# A nanobody against an Immunity protein 63 domain

Picture a surface where helices supply aromatic and aliphatic side chains, with strands and loops adding many charged ones. This is the area our nanobody covers on its target, an Immunity protein 63 domain-containing protein from Enterobacterales. Every structure and binding effect here is computed, not measured in a laboratory.

Our target: MLLNIEEIQKKIDELTLQAGLPRHSVNLCTSPIGDGTPYITFENDVYNFIHSERGYEFSRKVTGSLDELLYWIMSELAYKTAFQYELEHRVKGRDGRRIAFQKFIELMANMNLSWEPKAQHEIQKILAEAPYDDSLYI

Our starting binder: EVQLVESGGGLVQPGRSLTLSCAASGFTVSNFVMGWYRQAPGKQRELVAAIYKERTYYADSVKGRFTISRDNAKNSIYLQMNSLRPEDTALYYCAARFAYLNFWLYWGQGTQVTVSS

The two are predicted to dock like this:
């Protein structure tokens, strides 16, 4: 089965607009660029979502689900957007992740409501390991 | 506000050593993956070294010559660059990301390293 880049990119563009973000905020790559930009491959009926830099592969996620692949692609845009939003609305002396995580969940839900519980669960796991801590933010 | 401020760059002769510093504010470096990137004119940006907790990474081109370190008390990371070569000439950037992200959130402005006779 050939990877249909154009169809996936069209869905990415639709999700991006649903989140209220500029078209072309994510441009899908199918081969390593070498600068950490993620790319996808489709082999043996599974998608691979890969981050690499100058021949070093530091992340690989594998799924047979286009919905899960899109979640991973769009969650990176949502995290980048959420942390930029936090910088613009920063409350001095408070852990900025409070604002960023709430924005992240909002963006993911706007793209696909069924993604909201998954986004909330991911944030809960992060906070279990690294609770909010205002003392580390000045 | 979040800032990463690099320092320690300069002009050095081949074979010499240089130490780069990156001071962070607005977040605690021990909670982040911290990295050094470099970009030479006309080339793509390259991850040179990274540190997270007790783990380090080095690009093959610098392995054995460069050492990354972290000083949590000073909220800073360092890059010790030994046996410098002309091809190490580049603008060197400090960067930070959370371990659960696969992209870098914060970047410094860079410090120039020039290795020339």
């Amino acid at each position: 089965m050939l990877l249909n880049i154009e169809e996936i990119q069209k869905k990415i563009d639709e999700l991006t607009l649903q989140a209220g973000l500029p078209r072309h905020s994510v441009n899908l790559c199918t081969s390593p660029i070498g600068d950490g930009t993620p790319y996808i491959t489709f082999e043996n009926d599974v998608y691979n979502f890969i981050h690499s830099e100058r021949g070093y592969e530091f992340s690989r996620k594998v799924t047979g689900s286009l919905d899960e692949l899109l979640y991973w692609i769009m969650s990176e845009l949502a995290y980048k957007t959420a942390f930029q939003y936090e910088l613009e609305h920063r409350v001095k002396g408070r852990d900025g992740r409070r604002i960023a995580f709430q924005k992240f969940i909002e963006l993911m839900a706007n793209m696909n409501l069924s993604w909201e519980p998954k986004a909330q669960h991911e944030i809960q796991k992060i906070l279990a390991e690294a609770p909010y801590d205002d003392s580390l933010y000045i | 506000e979040v800032q990463l401020v690099e320092s320690g760059g300069g002009l050095v002769q081949p074979g010499r050593s240089l130490t780069l510093s990156c001071a962070a504010s607005g977040f605690t470096v021990s909670n982040f993956v911290m990295g050094w990137y470099r970009q030479a004119p006309g080339k793509q940006r390259e991850l040179v070294a990274a540190i997270y907790k007790e783990r380090t990474y080095y690009a093959d081109s610098v392995k054995g010559r460069f050492t990354i370190s972290r000083d949590n008390a000073k909220n800073s990371i360092y890059l010790q660059m030994n046996s410098l070569r002309p091809e190490d000439t580049a603008l060197y950037y400090c960067a930070a990301r959370f371990a659960y992200l696969n992209f870098w959130l914060y970047w410094g402005q860079g410090t120039q390293v020039t290795v020339s006779s």

Numbering is sequential along each chain, with no antibody scheme. Replacements are always in the binder, and each trial builds on the best design so far, the current lead.

## 1. Y57→T and Y106→D

Y57, in CDR2, has no steady target contact, while Y106, in CDR3, grazes the target's F83 and R90. With both replacements present, the predicted hold loosens sharply. No reliable pose emerges, which such sparse contacts don't explain. We keep the starting design.

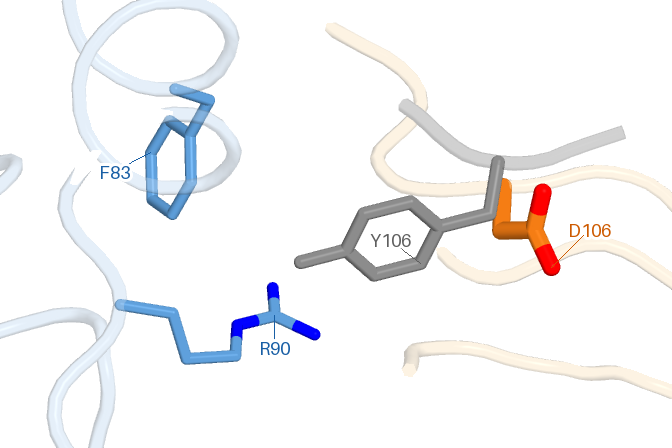
Y106→D beside the target's F83 and R90, with the old side chain gray, the new one orange and target residues blue. In every panel, a dashed line is a polar contact in that particular model; the description keeps to bonds found in a majority of the models.

## 2. T28→I and F98→L

T28, in CDR1, rests on the target's L136, and F98, in CDR3, on its F83 and R97. If we make these replacements, the binder is predicted to bind far more strongly. This becomes the current lead.

The pose shifts. L98 nestles among the target's Y79, F83, F101 and I126, while I28 keeps L136 and adds packing and a backbone hydrogen bond to Y137. The binder's E1 and N31 gain contacts, and its L47 leaves the target's E53. Leucine may fit that hydrophobic pocket better than a ring, though either replacement could drive the gain.

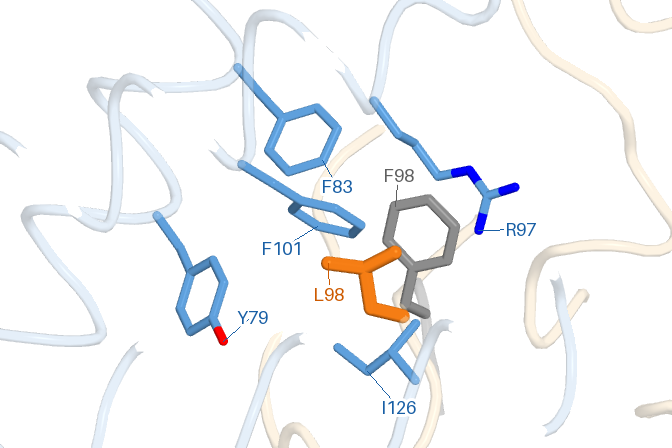
F98→L among the target's Y79, F83, R97, F101 and I126.

## 3. F27→M and F103→H

Here we examine F27, in CDR1, which brushes the target's Y137, and F103, in CDR3, which lies against its E76, Y79 and K80. Modelled binding is greatly diminished, leaving no trustworthy pose. Histidine may be too polar for that helical surface, but methionine could share the blame.

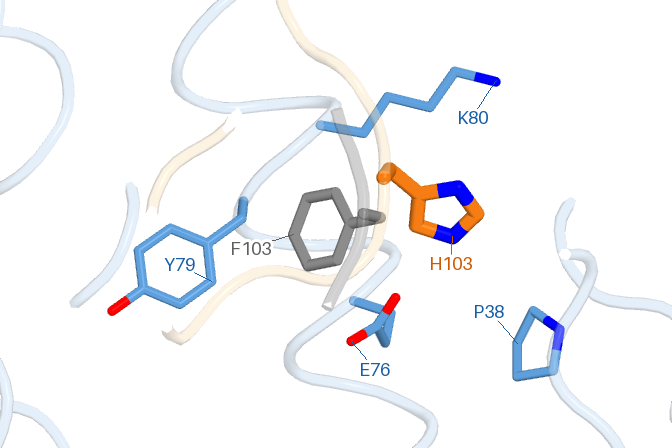
F103→H beside the target's E76, Y79 and K80.

## 4. N31→D and L98→Y

N31, in CDR1, touches the target's R97 and A130, and L98 occupies the hydrophobic pocket. What this pair does, basically, is slash predicted binding. The binder's placement becomes uncertain, perhaps because tyrosine crowds the pocket or aspartate's charge is unwelcome.

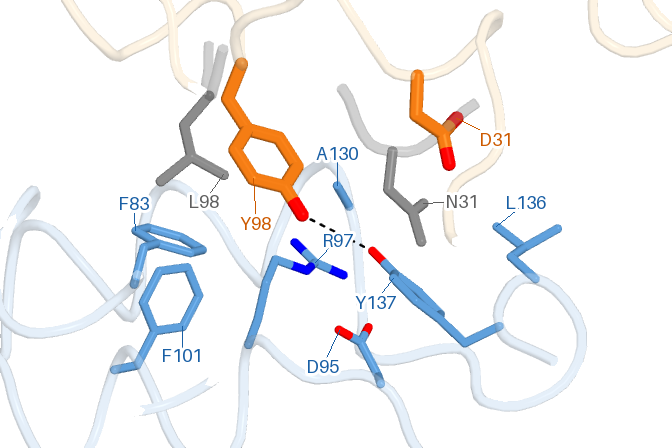
L98→Y and N31→D with the target's F83, D95, R97, F101 and A130.

## 5. Y100→D and L105→I

In CDR3, Y100 leans on the target's K125 and I126 and hydrogen-bonds to E129, while L105 meets the target's F83. In short, predicted binding moves upward, and both replacements join the current lead.

D100 only skims K125, I105 keeps F83, and the binder's I28 gains the target's D133. Aspartate may suit the nearby lysine, or isoleucine may steady the loop, but the contacts give no clear explanation.

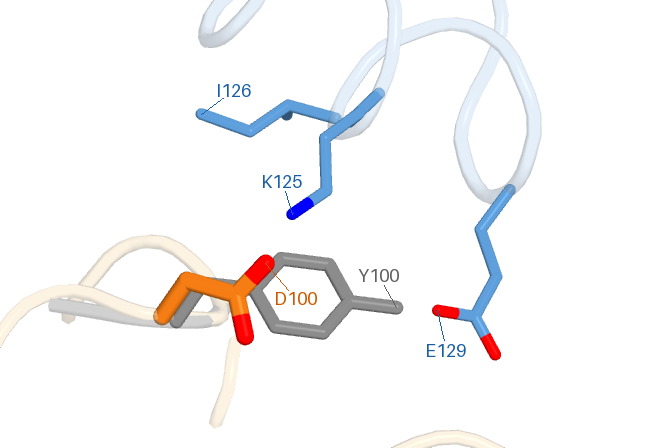
Y100→D near the target's K125, I126 and E129.

## 6. I28→D and L98→Y

I28 now lies against the target's D133 and L136, with L98 in the pocket. Provided both are replaced, the modelled grip weakens drastically, and no dependable pose remains. Repulsion between D28 and the target's D133 could compound tyrosine's bulk.

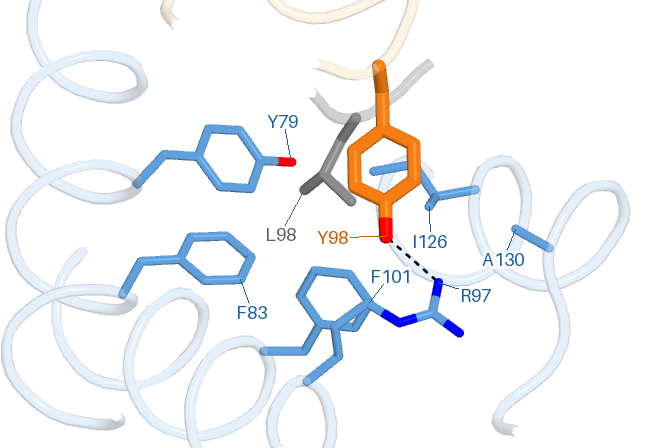
L98→Y among the target's Y79, F83, F101 and I126.

## 7. N102→Y and F103→K

N102, in CDR3, touches the target's strand residues H51 and F58 and hydrogen-bonds to S59. F103 covers the target's E76, Y79 and K80. Edited this way, the binder is expected to bind far less strongly. Its position is unresolved, though losing the ring at 103 is again a plausible cause.

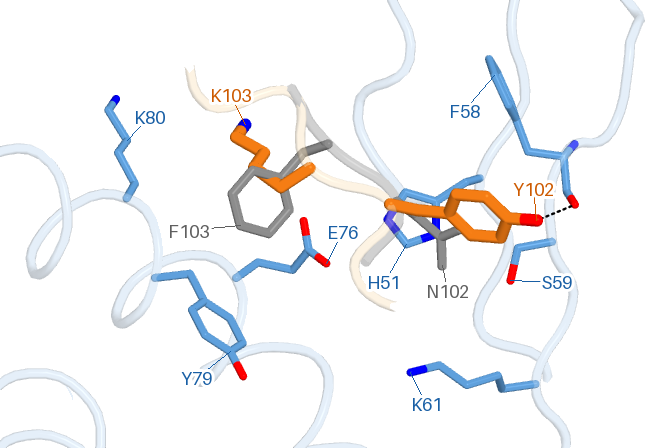
N102→Y and F103→K with the target's H51, F58, S59, E76, Y79 and K80.

## 8. G26→Q and I28→H

Consider CDR1, where G26's backbone hydrogen-bonds to the target's R90 and Y137, and I28 touches its D133 and L136. Predicted binding is diminished by these replacements.

H28 keeps those neighbours, adds Y137 and hydrogen-bonds to D133's backbone. Q26 rests on R90 but loses both of glycine's bonds, and the binder's V2 leaves the target's L87. Glycine may permit a backbone shape worth more than histidine's added contacts.

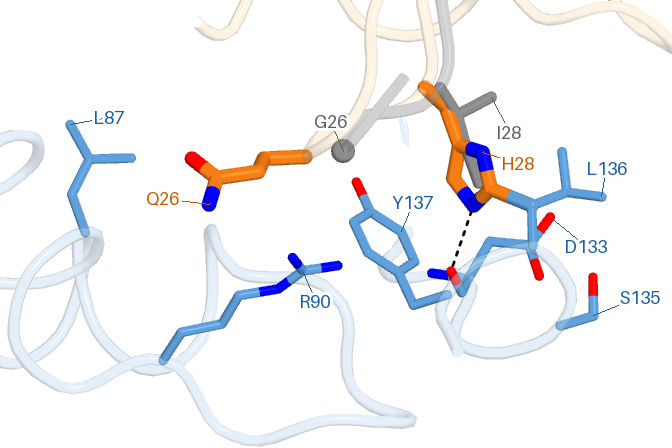
I28→H and G26→Q near the target's L87, R90, D133, L136 and Y137.

## 9. F32→L and L98→Q

F32, in CDR1, presses against the target's R97, and L98 sits in the pocket. Basically, these replacements cut computed binding severely, with no convincing pose. Burying glutamine's polar amide is probably costly, and removing the ring beside R97 may hurt too.

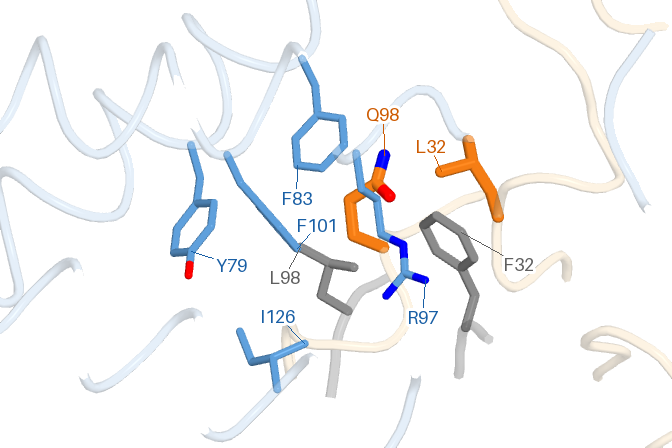
L98→Q and F32→L among the target's Y79, F83, R97, F101 and I126.

## 10. N31→D and I105→L

N31 contacts the target's R97 and A130, and I105 its F83. The direction for predicted binding is steeply downward.

Both new residues keep those partners. D31 even forms a salt bridge with R97, but it also approaches the target's negatively charged D95. Since an earlier lead accommodates L105, I suspect that repulsion, although neither replacement is tested alone.

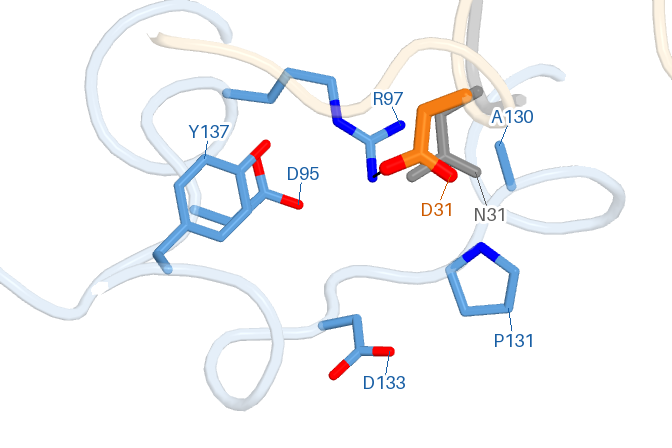
N31→D beside the target's D95, R97 and A130.

## 11. N31→F and L98→D

Again we start from N31 against the target's R97 and A130, and L98 in the pocket. With these replacements in place, the predicted hold slackens greatly, and the pose is unreliable. A charge among hydrophobic side chains is a likely penalty, obscuring phenylalanine's effect.

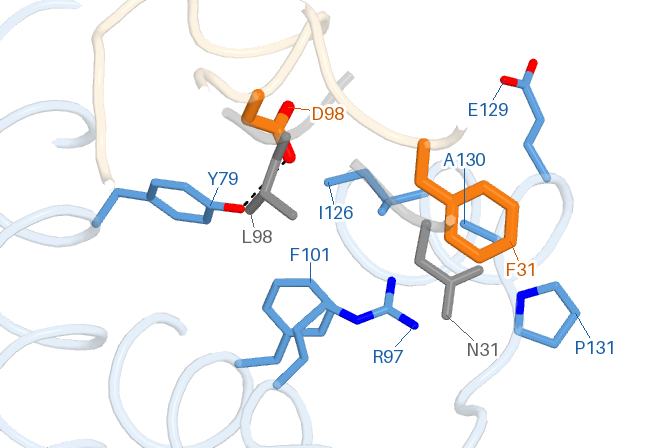
N31→F and L98→D with the target's Y79, R97, F101, I126 and A130.

## 12. L98→Y and I105→A

Both L98 and I105 touch the target's F83. If we replace them this way, the binder is predicted to bind much more weakly. No credible pose appears. Tyrosine may overfill the pocket while alanine leaves F83 poorly covered.

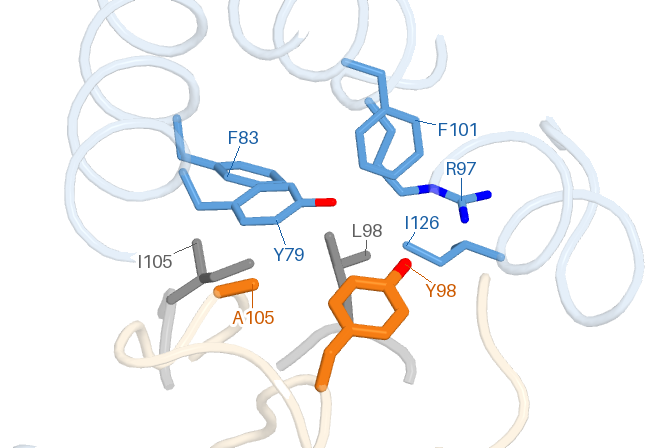
L98→Y and I105→A around the target's Y79, F83, F101 and I126.

## 13. N31→R and L98→Y

Here we revisit N31, next to the target's R97 and A130, and the pocket residue L98. Computed binding is heavily reduced, and the new contacts are uncertain. Arginine might repel R97, adding to tyrosine's suspected misfit.

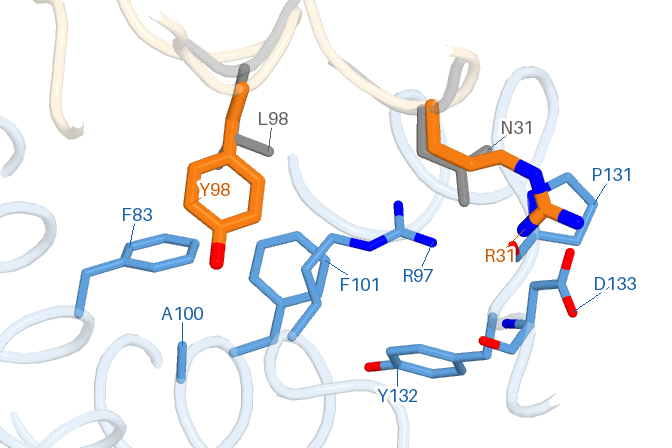
L98→Y and N31→R, laid onto the earlier design's pose, near the target's F83, R97 and F101.

## 14. Y52→F and L98→Y

Y52, in CDR2, rests against the target's E129, while L98 fills the pocket. What these replacements do is sharply reduce expected binding, without a well-defined pose. The hydroxyl lost at 52 may matter, but tyrosine at 98 is the recurring suspect.

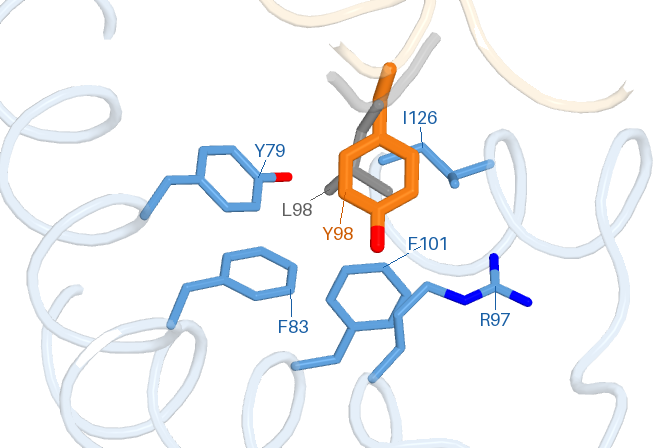
L98→Y beside the target's Y79, F83, R97, F101 and I126.

## 15. L101→V and N102→L

The binder's L101, in CDR3, touches the target's Y79, and N102 meets its H51, F58 and S59. In summary, predicted binding stays about level, so we keep the current lead.

V101 retains Y79, and L102 retains H51 and F58. The S59 hydrogen bond disappears, suggesting it is dispensable, and the binder's F103 loses contact with the target's E76 and Y79.

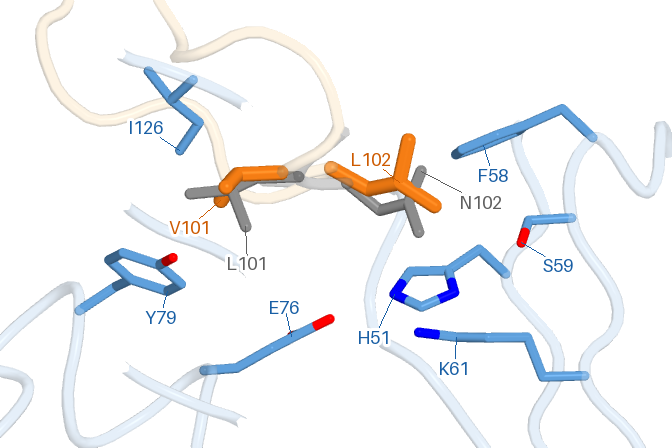
N102→L and L101→V near the target's H51, F58, S59 and Y79.

## 16. F103→R and I105→V

F103 lies across the target's E76, Y79 and K80, and I105 against its F83. Once both are replaced, the modelled hold loosens dramatically, with no reliable placement. Arginine may sit badly beside K80, and valine offers F83 less surface.

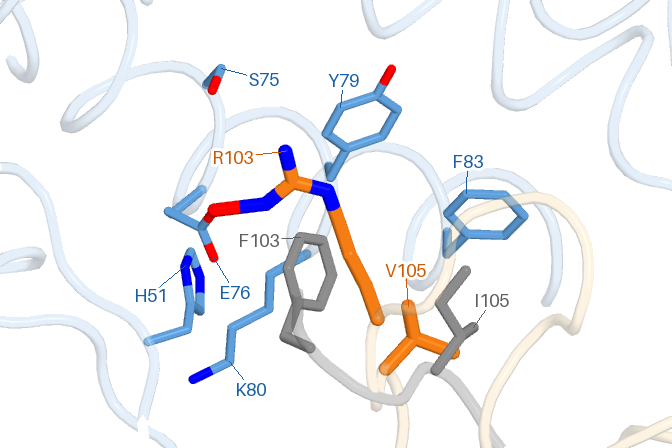
F103→R and I105→V with the target's E76, Y79, K80 and F83.

## 17. L98→F and Y106→F

L98 occupies the pocket, and Y106 lightly brushes the target's F83 and E86. If both become phenylalanine, the binder is expected to bind far less strongly. The pose is uncertain, but the result fits a preference for leucine over a ring at 98, without ruling out a role for 106.

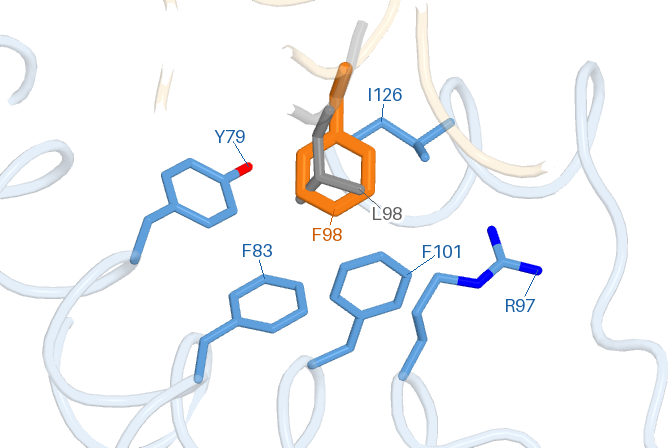
L98→F among the target's Y79, F83, R97, F101 and I126.

## What this target wants

The best design overall comes from trial 5. It carries T28→I, F98→L, Y100→D and L105→I, and is predicted to bind far better than the start.

Its sequence: EVQLVESGGGLVQPGRSLTLSCAASGFIVSNFVMGWYRQAPGKQRELVAAIYKERTYYADSVKGRFTISRDNAKNSIYLQMNSLRPEDTALYYCAARLADLNFWIYWGQGTQVTVSS

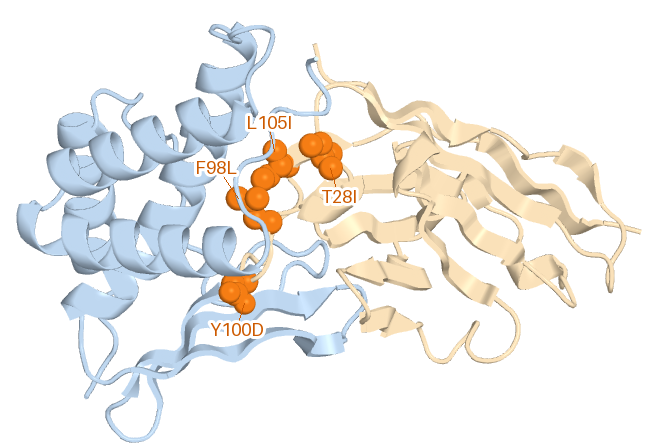
The final complex, with the target pale blue, the binder pale orange and side chains that differ from the start as orange spheres.

Because replacements always come in pairs, preferences at single positions are inferences. In CDR3, the predictions favor hydrophobic side chains against the target's helices: leucine at 98 in the pocket, phenylalanine at 103, and isoleucine at 105, paired with aspartate at 100. Binder positions 101 and 102 tolerate valine and leucine together.

In CDR1, they favor glycine at 26, isoleucine at 28 and neutral asparagine at 31. Around these, the model places untested polar contacts from the binder's Y37 and R45 to the target's E53, and from its K53 and R55 to the target's E129.

The predictions argue against aromatic or polar residues at 98, histidine or positive charges at 103, and aspartate at 28 or 31, where the target already has acidic residues nearby.